# Mutations in a minibinder against PLK4 cryptic POLO box 1

The target is the cryptic POLO box 1 (CPB1) domain of serine/threonine-protein kinase PLK4 from Aedes aegypti.

Target sequence: KKRLDIPPLNTARLLPNRHKTKNAILSIRSSGEVVLEFIKFKTRYKENRVVDVCRISSDGLRFVLYHPDGGKGVPIEEEPPDLPPGGADSIFSYENLPEKHWKKYQYAARFVQMVKAK

Starting minibinder: MSKEVREIAKLFEKEPFKPRELMDEYIKEGKLDSEERDELFEIALEIAKKLKDGGEEMFELLLEVLDLQIAAGLKEEEEEENN

This is the structural model for those sequences.
Amino acid sequence: KKRLDIPPLNTARLLPNRHKTKNAILSIRSSGEVVLEFIKFKTRYKENRVVDVCRISSDGLRFVLYHPDGGKGVPIEEEPPDLPPGGADSIFSYENLPEKHWKKYQYAARFVQMVKAK
Amino acid sequence: MSKEVREIAKLFEKEPFKPRELMDEYIKEGKLDSEERDELFEIALEIAKKLKDGGEEMFELLLEVLDLQIAAGLKEEEEEENN
């Protein structure tokens, strides 16, 4: 079996932050959790909305994925969207992260590297 | 390191805050594959580590490079879902 070959990210001693780009909002929460909010323009609503959220624990070992409002998305706010009432769509350990989510983990790891280099 | 990434790296060294249009051209025109985009990010990160006084400007450039990678990944995901 293939496994993720990116070292686990770690946000120890990093300050909270939040950075919005065209396609995503990247943040480190006060808990040390890394949050990626993925943005799509929704023609029905004529606005950009958060359609996917990925949360990674401070030690990089737990990955949580959910789709706000069943994938319809929610408006961009100052805070990441809460988990849906039914819970996360997917929860994985670093060791068992499916290949289809490896790029999402890589984006988070790169964001953490950038913050550390600042 | 490919020839294209090496040329971009030389421009980063000369003018670290002006490569965005060149990167957009290479990425939008499909001139860099996924591995080459990864190499570009790593080169930009190493330059950012050396530019301590320019950290905020280089951080913003790195965010733009990362956003382009995210955009490409989202497009690839859409194409896979439609197949």
């Amino acid at each position: 079996k293939k496994r993720l070959d990116i070292p686990p990210l770690n946000t120890a001693r990093l300050l909270p932050n939040r950075h919005k780009t065209k396609n995503a909002i990247l943040s480190i929460r006060s808990s040390g959790e890394v949050v990626l909010e993925f943005i799509k323009f929704k023609t029905r609503y004529k606005e950009n909305r958060v359609v996917d959220v990925c949360r990674i624990s401070s030690d990089g070992l737990r990955f949580v994925l959910y789709h706000p409002d069943g994938g319809k998305g929610v408006p961009i706010e100052e805070e990441p969207p809460d988990l849906p009432p039914g819970g996360a769509d997917s929860i994985f350990s670093y060791e068992n992260l499916p290949e289809k989510h490896w790029k999402k983990y890589q984006y988070a790891a790169r964001f953490v590297q950038m913050v550390k280099a600042k | 390191m490919s020839k294209e990434v090496r040329e971009i790296a030389k421009l980063f060294e000369k003018e670290p805050f002006k490569p965005r249009e060149l990167m957009d051209e290479y990425i939008k025109e499909g001139k860099l594959d996924s591995e080459e985009r990864d190499e570009l990010f790593e080169i930009a990160l190493e330059i950012a580590k050396k530019l301590k006084d320019g950290g905020e400007e280089m951080f913003e450039l790195l965010l733009e490079v990362l956003d382009l990678q995210i955009a490409a990944g989202l497009k690839e995901e859409e194409e896979e879902e439609n197949n």

All structures and binding effects described here are computed predictions rather than measurements.

1. Does E42D/G55K make the starting design a weaker binder? No, it is predicted to be a stronger one. The shorter Asp42 keeps the salt bridge to target Arg110. Where Gly55 only grazed target Lys118, Lys55 rests against it and hydrogen-bonds to the backbone of target Ala117. That added reach may explain the gain, although the two mutations are not tested separately. This variant becomes the working design.

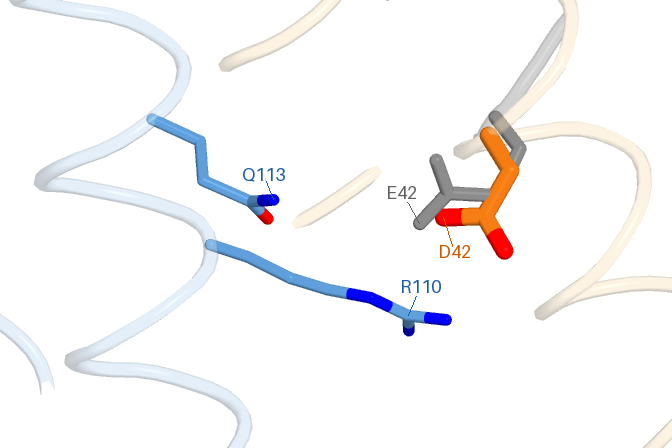
E42D beside target Arg110 and Gln113, with the old side chain gray, the new one orange and target residues blue. Only one of the repeated predictions is pictured each time, with dashes for its possible hydrogen bonds; some don't hold up in repeat predictions, and the text doesn't count them.

2. Up, down or flat: where does predicted binding go after V5I/I8K/L62M/G73Y? It stays about flat. Binder positions 5 and 8 make no lasting contact with the target, and Met62 meets target Met114 as leucine did. Tyr73 adds packing against target Lys103, Lys104 and Tyr107, with hydrogen bonds to Lys104 and the Lys100 backbone. Salt bridges to target Arg110 and Lys40 disappear, perhaps cancelling the benefit. The working design is unchanged.

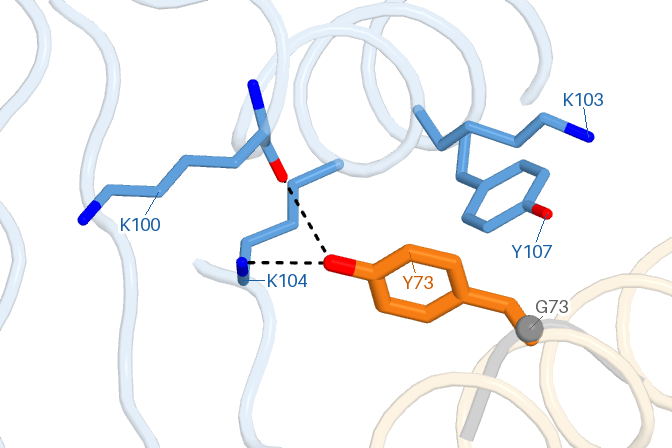
G73Y with target Lys100, Lys103, Lys104 and Tyr107.

3. Does Q69Y/I70L reduce affinity for the target? Yes, predicted affinity falls sharply. Tyr69 lies against target Tyr107 and Arg110 and bonds to Gln106, but gives up glutamine's hydrogen bonds. Leu70 keeps target Tyr107 and reaches Leu26, while losing the Ala24 and Phe38 contacts of isoleucine. A bulky ring beside a differently branched side chain may seat this helix poorly on the hydrophobic patch. Neither mutation is kept.

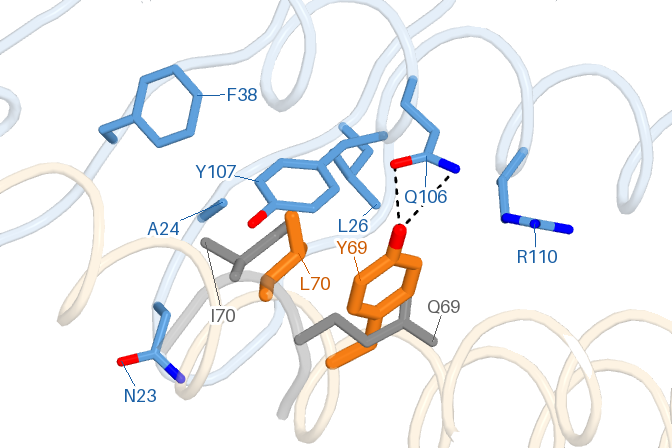
Q69Y/I70L with target Ala24, Leu26, Phe38, Gln106, Tyr107 and Arg110.

4. How should D38F/Q69M/A71G/L74M rank against the working design? Above it in predicted binding. Binder Phe38 trades a salt bridge with target Arg110 for packing across Gln106, Tyr107 and Arg110. Met69 keeps a backbone hydrogen bond to target Tyr107 but drops the bond to Arg110, and Gly71, like alanine, hardly meets target Asn23. Met74 extends beyond target Phe38 to Lys40. Wider nonpolar coverage plausibly outweighs the lost polar bonds, and all four mutations are carried forward.

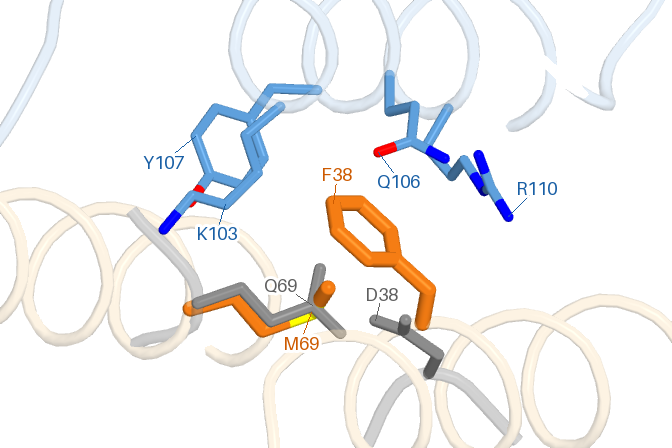
D38F/Q69M with target Lys103, Gln106, Tyr107 and Arg110.

5. Does the F38D/G71A/G73F/M74L variant retain less affinity than the working design? Yes, it is predicted to retain less. Three of these mutations restore starting residues. Asp38 regains its salt bridge to target Arg110 but leaves Gln106 and Tyr107, Leu74 no longer reaches target Lys40, and Ala71 remains marginal. Phe73 adds contact with target Lys103, Lys104 and Tyr107, which apparently does not compensate for the reversions. The variant is set aside.

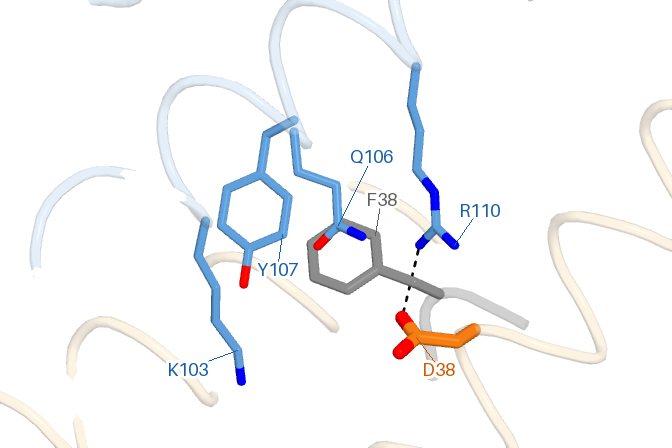
F38D with target Lys103, Gln106, Tyr107 and Arg110.

6. Is L66Y/M69L an improvement or a regression? Neither, as its computed binding is on par with the working design. Tyr66 keeps leucine's contacts with target Tyr107 and Phe111, adds Leu26 and Arg110, and hydrogen-bonds to the Tyr107 backbone. Leu69 touches target Tyr107 without the backbone bond that Met69 made. Binder Leu45 and Leu63 give up some packing, so the larger ring seems to fit without net benefit. Neither mutation is adopted.

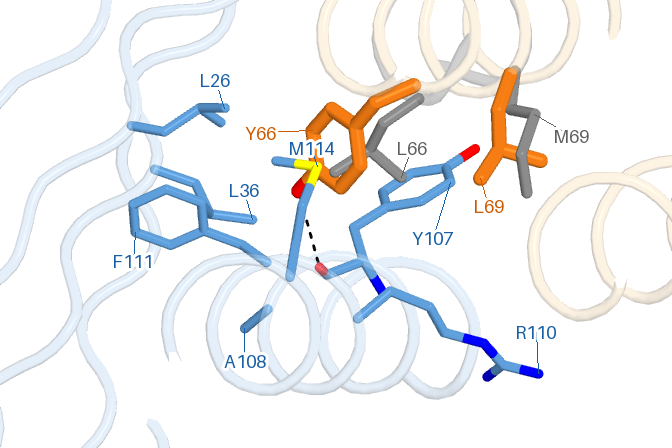
L66Y/M69L with target Leu26, Tyr107, Arg110, Phe111 and nearby residues.

7. Does F59Q/D67N make this a weaker binder? No, predicted binding is essentially unchanged. Phe59 covered target His19, Met114, Val115 and Lys118, whereas Gln59 rests only on Lys118 and hydrogen-bonds to the Met114 backbone, possibly an even exchange. Asn67 preserves aspartate's hydrogen bonds to the target loop from Thr21 to Asn23, suggesting that this loop does not require a negative partner. The working design stands.

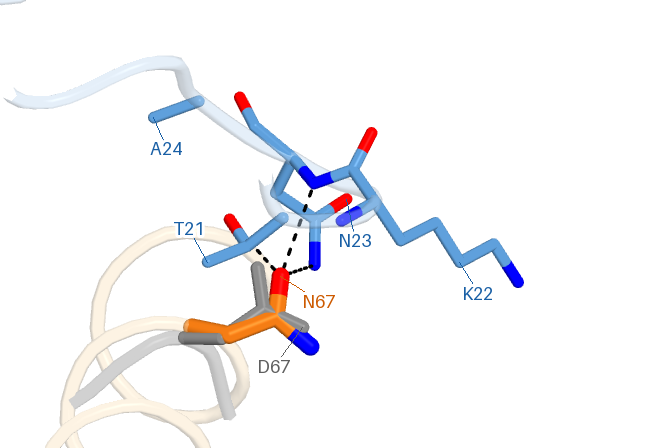
D67N with target Thr21, Lys22, Asn23 and Ala24.

8. Is binding up, down or flat after F38Y/D42E/D67N/E78Q? Down, by prediction. Tyr38 hydrogen-bonds to target Arg110 but loses phenylalanine's packing on Gln106 and Tyr107. Gln78 reduces a salt bridge with target Lys40 to a neutral hydrogen bond. Because Glu42 and Asn67 keep the polar bonds of their predecessors, binder positions 38 and 78 are the likelier causes, though neither is isolated. Nothing is carried forward.

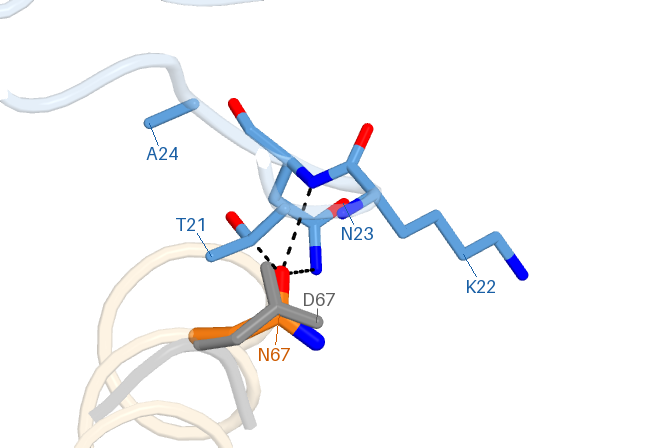
D67N beside the target stretch from Thr21 to Ala24.

9. Does D67T/I70M reduce the binder's affinity? No, modelled affinity seems steady. Thr67 keeps only part of aspartate's hydrogen bonding to the target loop, but touches target Ala24 and Leu26, as suits a side chain with a methyl group. Flexible Met70 still covers target Ala24, Phe38 and Tyr107 and reaches Leu26 and Leu36. This packing may balance the missing bonds and the contacts that binder Phe59 loses. The working design remains as it was.

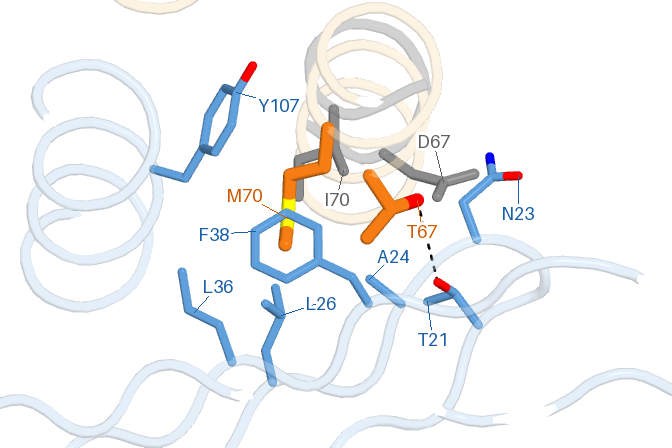
D67T/I70M with target Thr21, Asn23, Ala24, Leu26, Leu36, Phe38 and Tyr107.

10. Where should P19G/L51A rank against the working design? Far above it in predicted binding. Binder position 19 lies in the second helix and position 51 in a loop, and neither holds a contact with the target before or after mutation. The only gain at the interface is binder Met69 settling against target Tyr107, so the contacts do not explain an effect this large. A change in how the binder's own helices sit is one possibility. Both mutations join the working design.

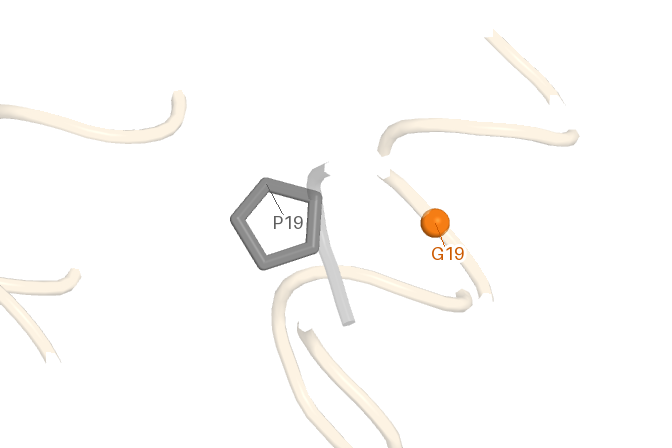
P19G in the binder, with no target residue near enough to be drawn.

11. Does the D42Y/E78Y variant retain less affinity than the working design? Yes, slightly less in the prediction. Asp42 and Glu78 formed salt bridges with target Arg110 and Lys40, respectively, and neither tyrosine finds a stable partner. Acidic side chains seem better suited to these basic residues. A salt bridge that appears between binder Glu56 and target Lys118 may soften the loss. The variant is not kept.

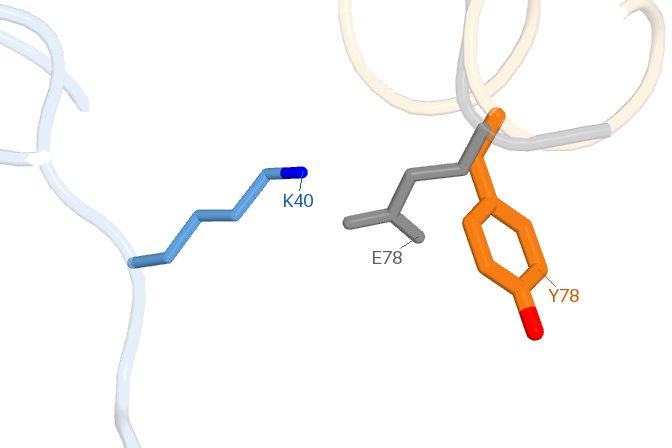
E78Y with target Lys40.

12. In terms of binding, is D42E/G71A an improvement or a regression? Neither, since it is expected to perform about equally. Glu42 pairs with target Arg110 as aspartate does, and Ala71, like glycine, only skims target Asn23. Binder Asp67 loses some backbone-mediated bonds to the target loop at no evident cost. Either acid seems to serve at position 42, which hints that G55K mattered more in the first variant. The working design keeps Asp42 and Gly71.

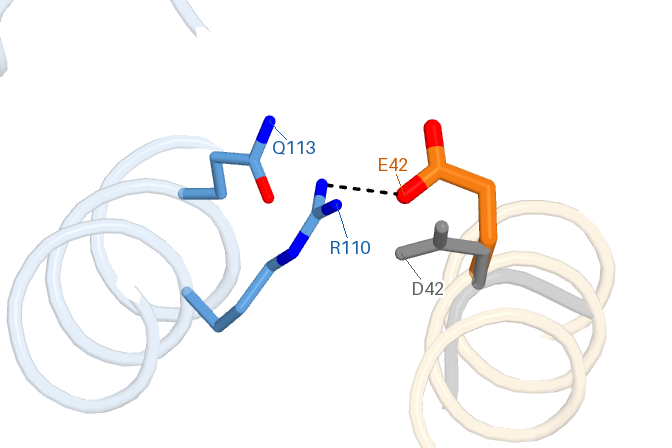
D42E with target Arg110 and Gln113.

13. Does D67Y/I70Y make this a weaker binder? Yes, it is predicted to be far weaker. Of the target loop residues that Asp67 held, Tyr67 keeps only Asn23. Tyr70 leaves target Ala24 and Phe38 and lies instead along the target helix at Lys103, Gln106, Tyr107 and Arg110, while binder Phe38 loses its hold on target Gln106 and Tyr107. The rings are probably too large for the original sites, though their separate effects are unknown. Both are dropped.

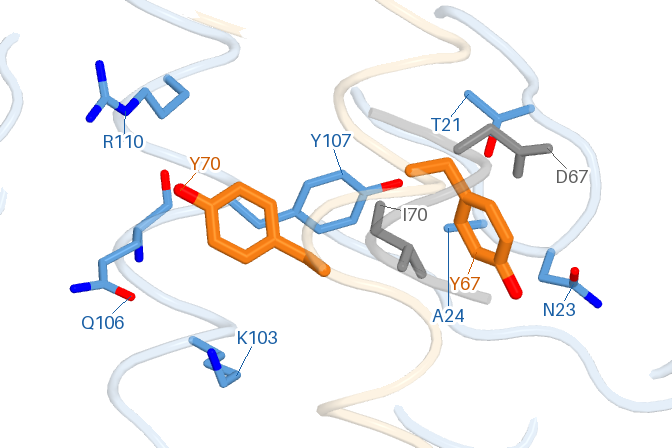
D67Y/I70Y with target Thr21, Asn23, Ala24, Lys103, Gln106, Tyr107 and Arg110.

14. Up, down or flat: what happens to binding with F41Q/F59M? Computed binding goes down. Gln41 stays against target Arg110 and hydrogen-bonds to it, but lacks phenylalanine's contact with Met114. Met59 touches target Ala117 and Lys118, leaving His19, Met114 and Val115. Binder Leu45 also comes away from target Met114, so thinner cover of this hydrophobic patch may contribute. The working design retains both phenylalanines.

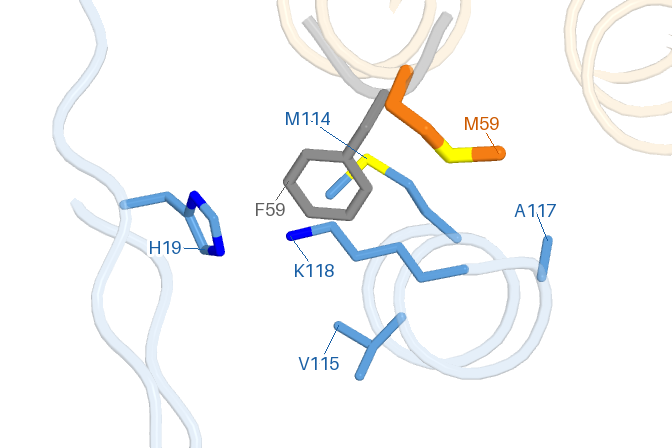
F59M with target His19, Met114, Val115, Ala117 and Lys118.

15. Does S34W/F38M/L63S/G73M reduce affinity for the target? No, predicted affinity holds about steady. Replacing residues that hardly reached the target, Trp34 meets target Lys103, Gln106 and Tyr107, and Met73 meets target Phe38, Lys104 and Tyr107. Binder Met38 covers the same residues as phenylalanine did. Ser63 exchanges leucine's packing on target His19, Thr21 and Met114 for a hydrogen bond to His19. Gains at the edge may offset losses in the middle, and none of the mutations is kept.

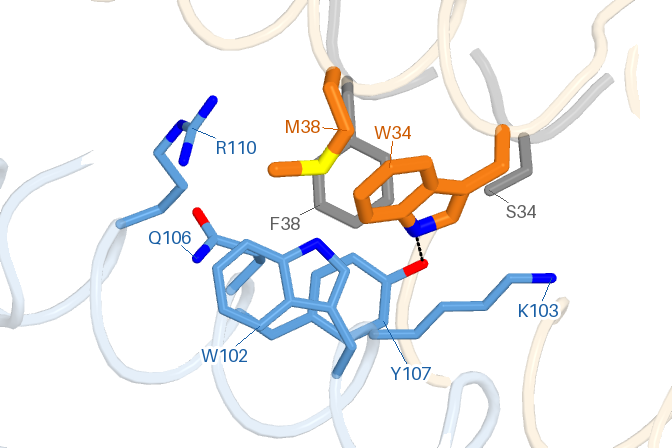
S34W/F38M with target Trp102, Lys103, Gln106, Tyr107 and Arg110.

16. How should F59Q/M69I rank against the working design? Roughly level with it in modelled binding. Gln59 loses target His19 and Val115, but stays against Met114 and Lys118 and again bonds to the Met114 backbone. That bond may help make up for binder Phe41 and Leu45 slipping off the same residue. Ile69 keeps methionine's packing on target Tyr107 without the backbone hydrogen bond. The working design does not change.

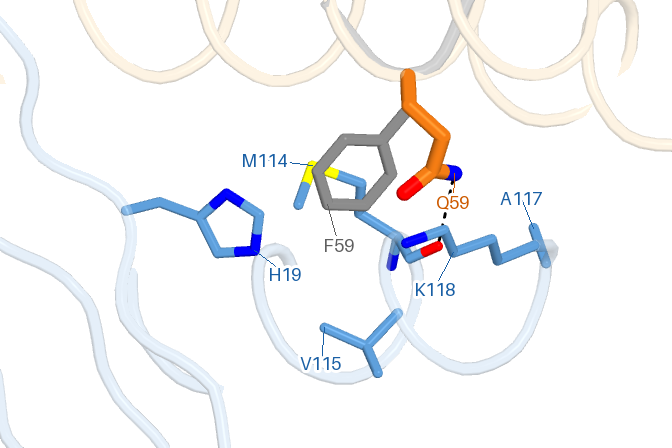
F59Q with target His19, Met114, Val115, Ala117 and Lys118.

17. Does the F38M/F41Y/F59M/M69D variant retain less affinity? Yes, it is predicted to retain slightly less. Met38 and Tyr41 now touch only target Arg110, with the tyrosine bonding to its backbone. Met59 loses target His19 and Val115 while gaining Ala117. Asp69 forms a salt bridge with target Lys103, but binder Glu76 loses its own bridge to that lysine. The new polar contacts seem not quite to repay the lost packing, and the variant is passed over.

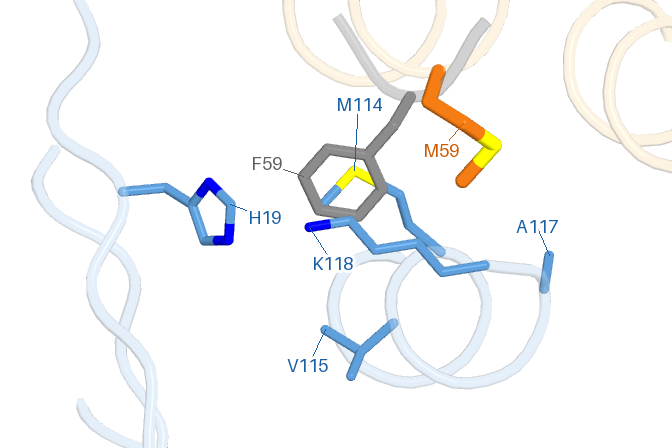
F59M beside target His19, Met114, Val115, Ala117 and Lys118.

18. Is S34Y/F41Y an improvement or a regression over the working design? Neither, as predicted binding is comparable. Where Ser34 only brushed target Lys103, Tyr34 leans on it and hydrogen-bonds to target Gln106. Tyr41 gains a bond to the backbone of target Arg110 but loses Met114, and binder Leu45 parts from target Gln113 and Met114. The exchange appears even, so neither mutation is adopted.

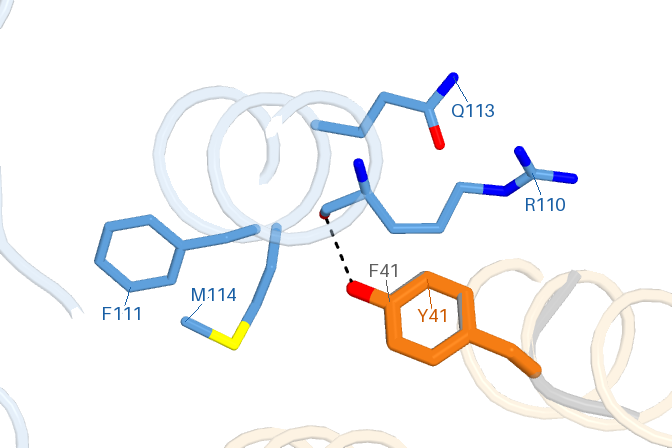
F41Y with target Arg110, Phe111, Gln113 and Met114.

Which design ranks highest overall? Variant 10, which carries P19G/D38F/E42D/L51A/G55K/Q69M/A71G/L74M and is predicted to bind far better than the start, with a confidently modelled interface.

Final sequence: MSKEVREIAKLFEKEPFKGRELMDEYIKEGKLDSEERFELFDIALEIAKKAKDGKEEMFELLLEVLDLMIGAGMKEEEEEENN

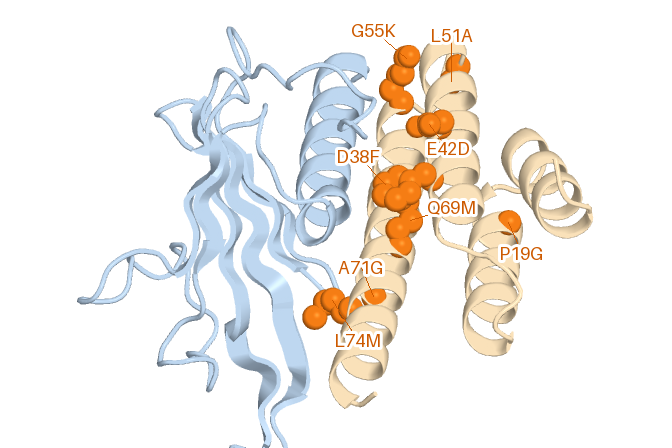
The whole final complex, with the target pale blue, the binder pale orange and side chains that differ from the start as orange spheres.

What does this target want from a binder? The predictions favor a broad nonpolar face on the binder's third and fourth helices. Binder Phe38, Leu66 and Met69 gather around target Tyr107, while binder Phe41, Leu45, Phe59, Leu62 and Leu63 surround target Met114. Binder Ile70 and Met74 cover the target strands around Phe38. Within the combinations tried, methionine is tolerated at binder position 70, leucine or isoleucine at 69, tyrosine at 66, and a hydrogen-bonding glutamine at 59.

Around that face, the predictions favor a compact polar residue at binder position 67 (aspartate, asparagine or threonine) for the target loop from Thr21 to Asn23. Acids at binder positions 42, 76, 77 and 78 pair with target Arg110, Lys103, Lys104 and Lys40, respectively. Away from the interface, binder Gly19 and Ala51 are strongly favored as a pair, for reasons the contacts leave open.

The clearest things to avoid are Q69Y/I70L and D67Y/I70Y, both of which add aromatic bulk and take position 70 off target Ala24 and Phe38. Smaller predicted losses accompany variants that remove the acid at binder position 78 or replace Phe41 and Phe59 together. Large side chains at binder positions 34 and 73 add contacts, yet no variant carrying them is predicted to bind better.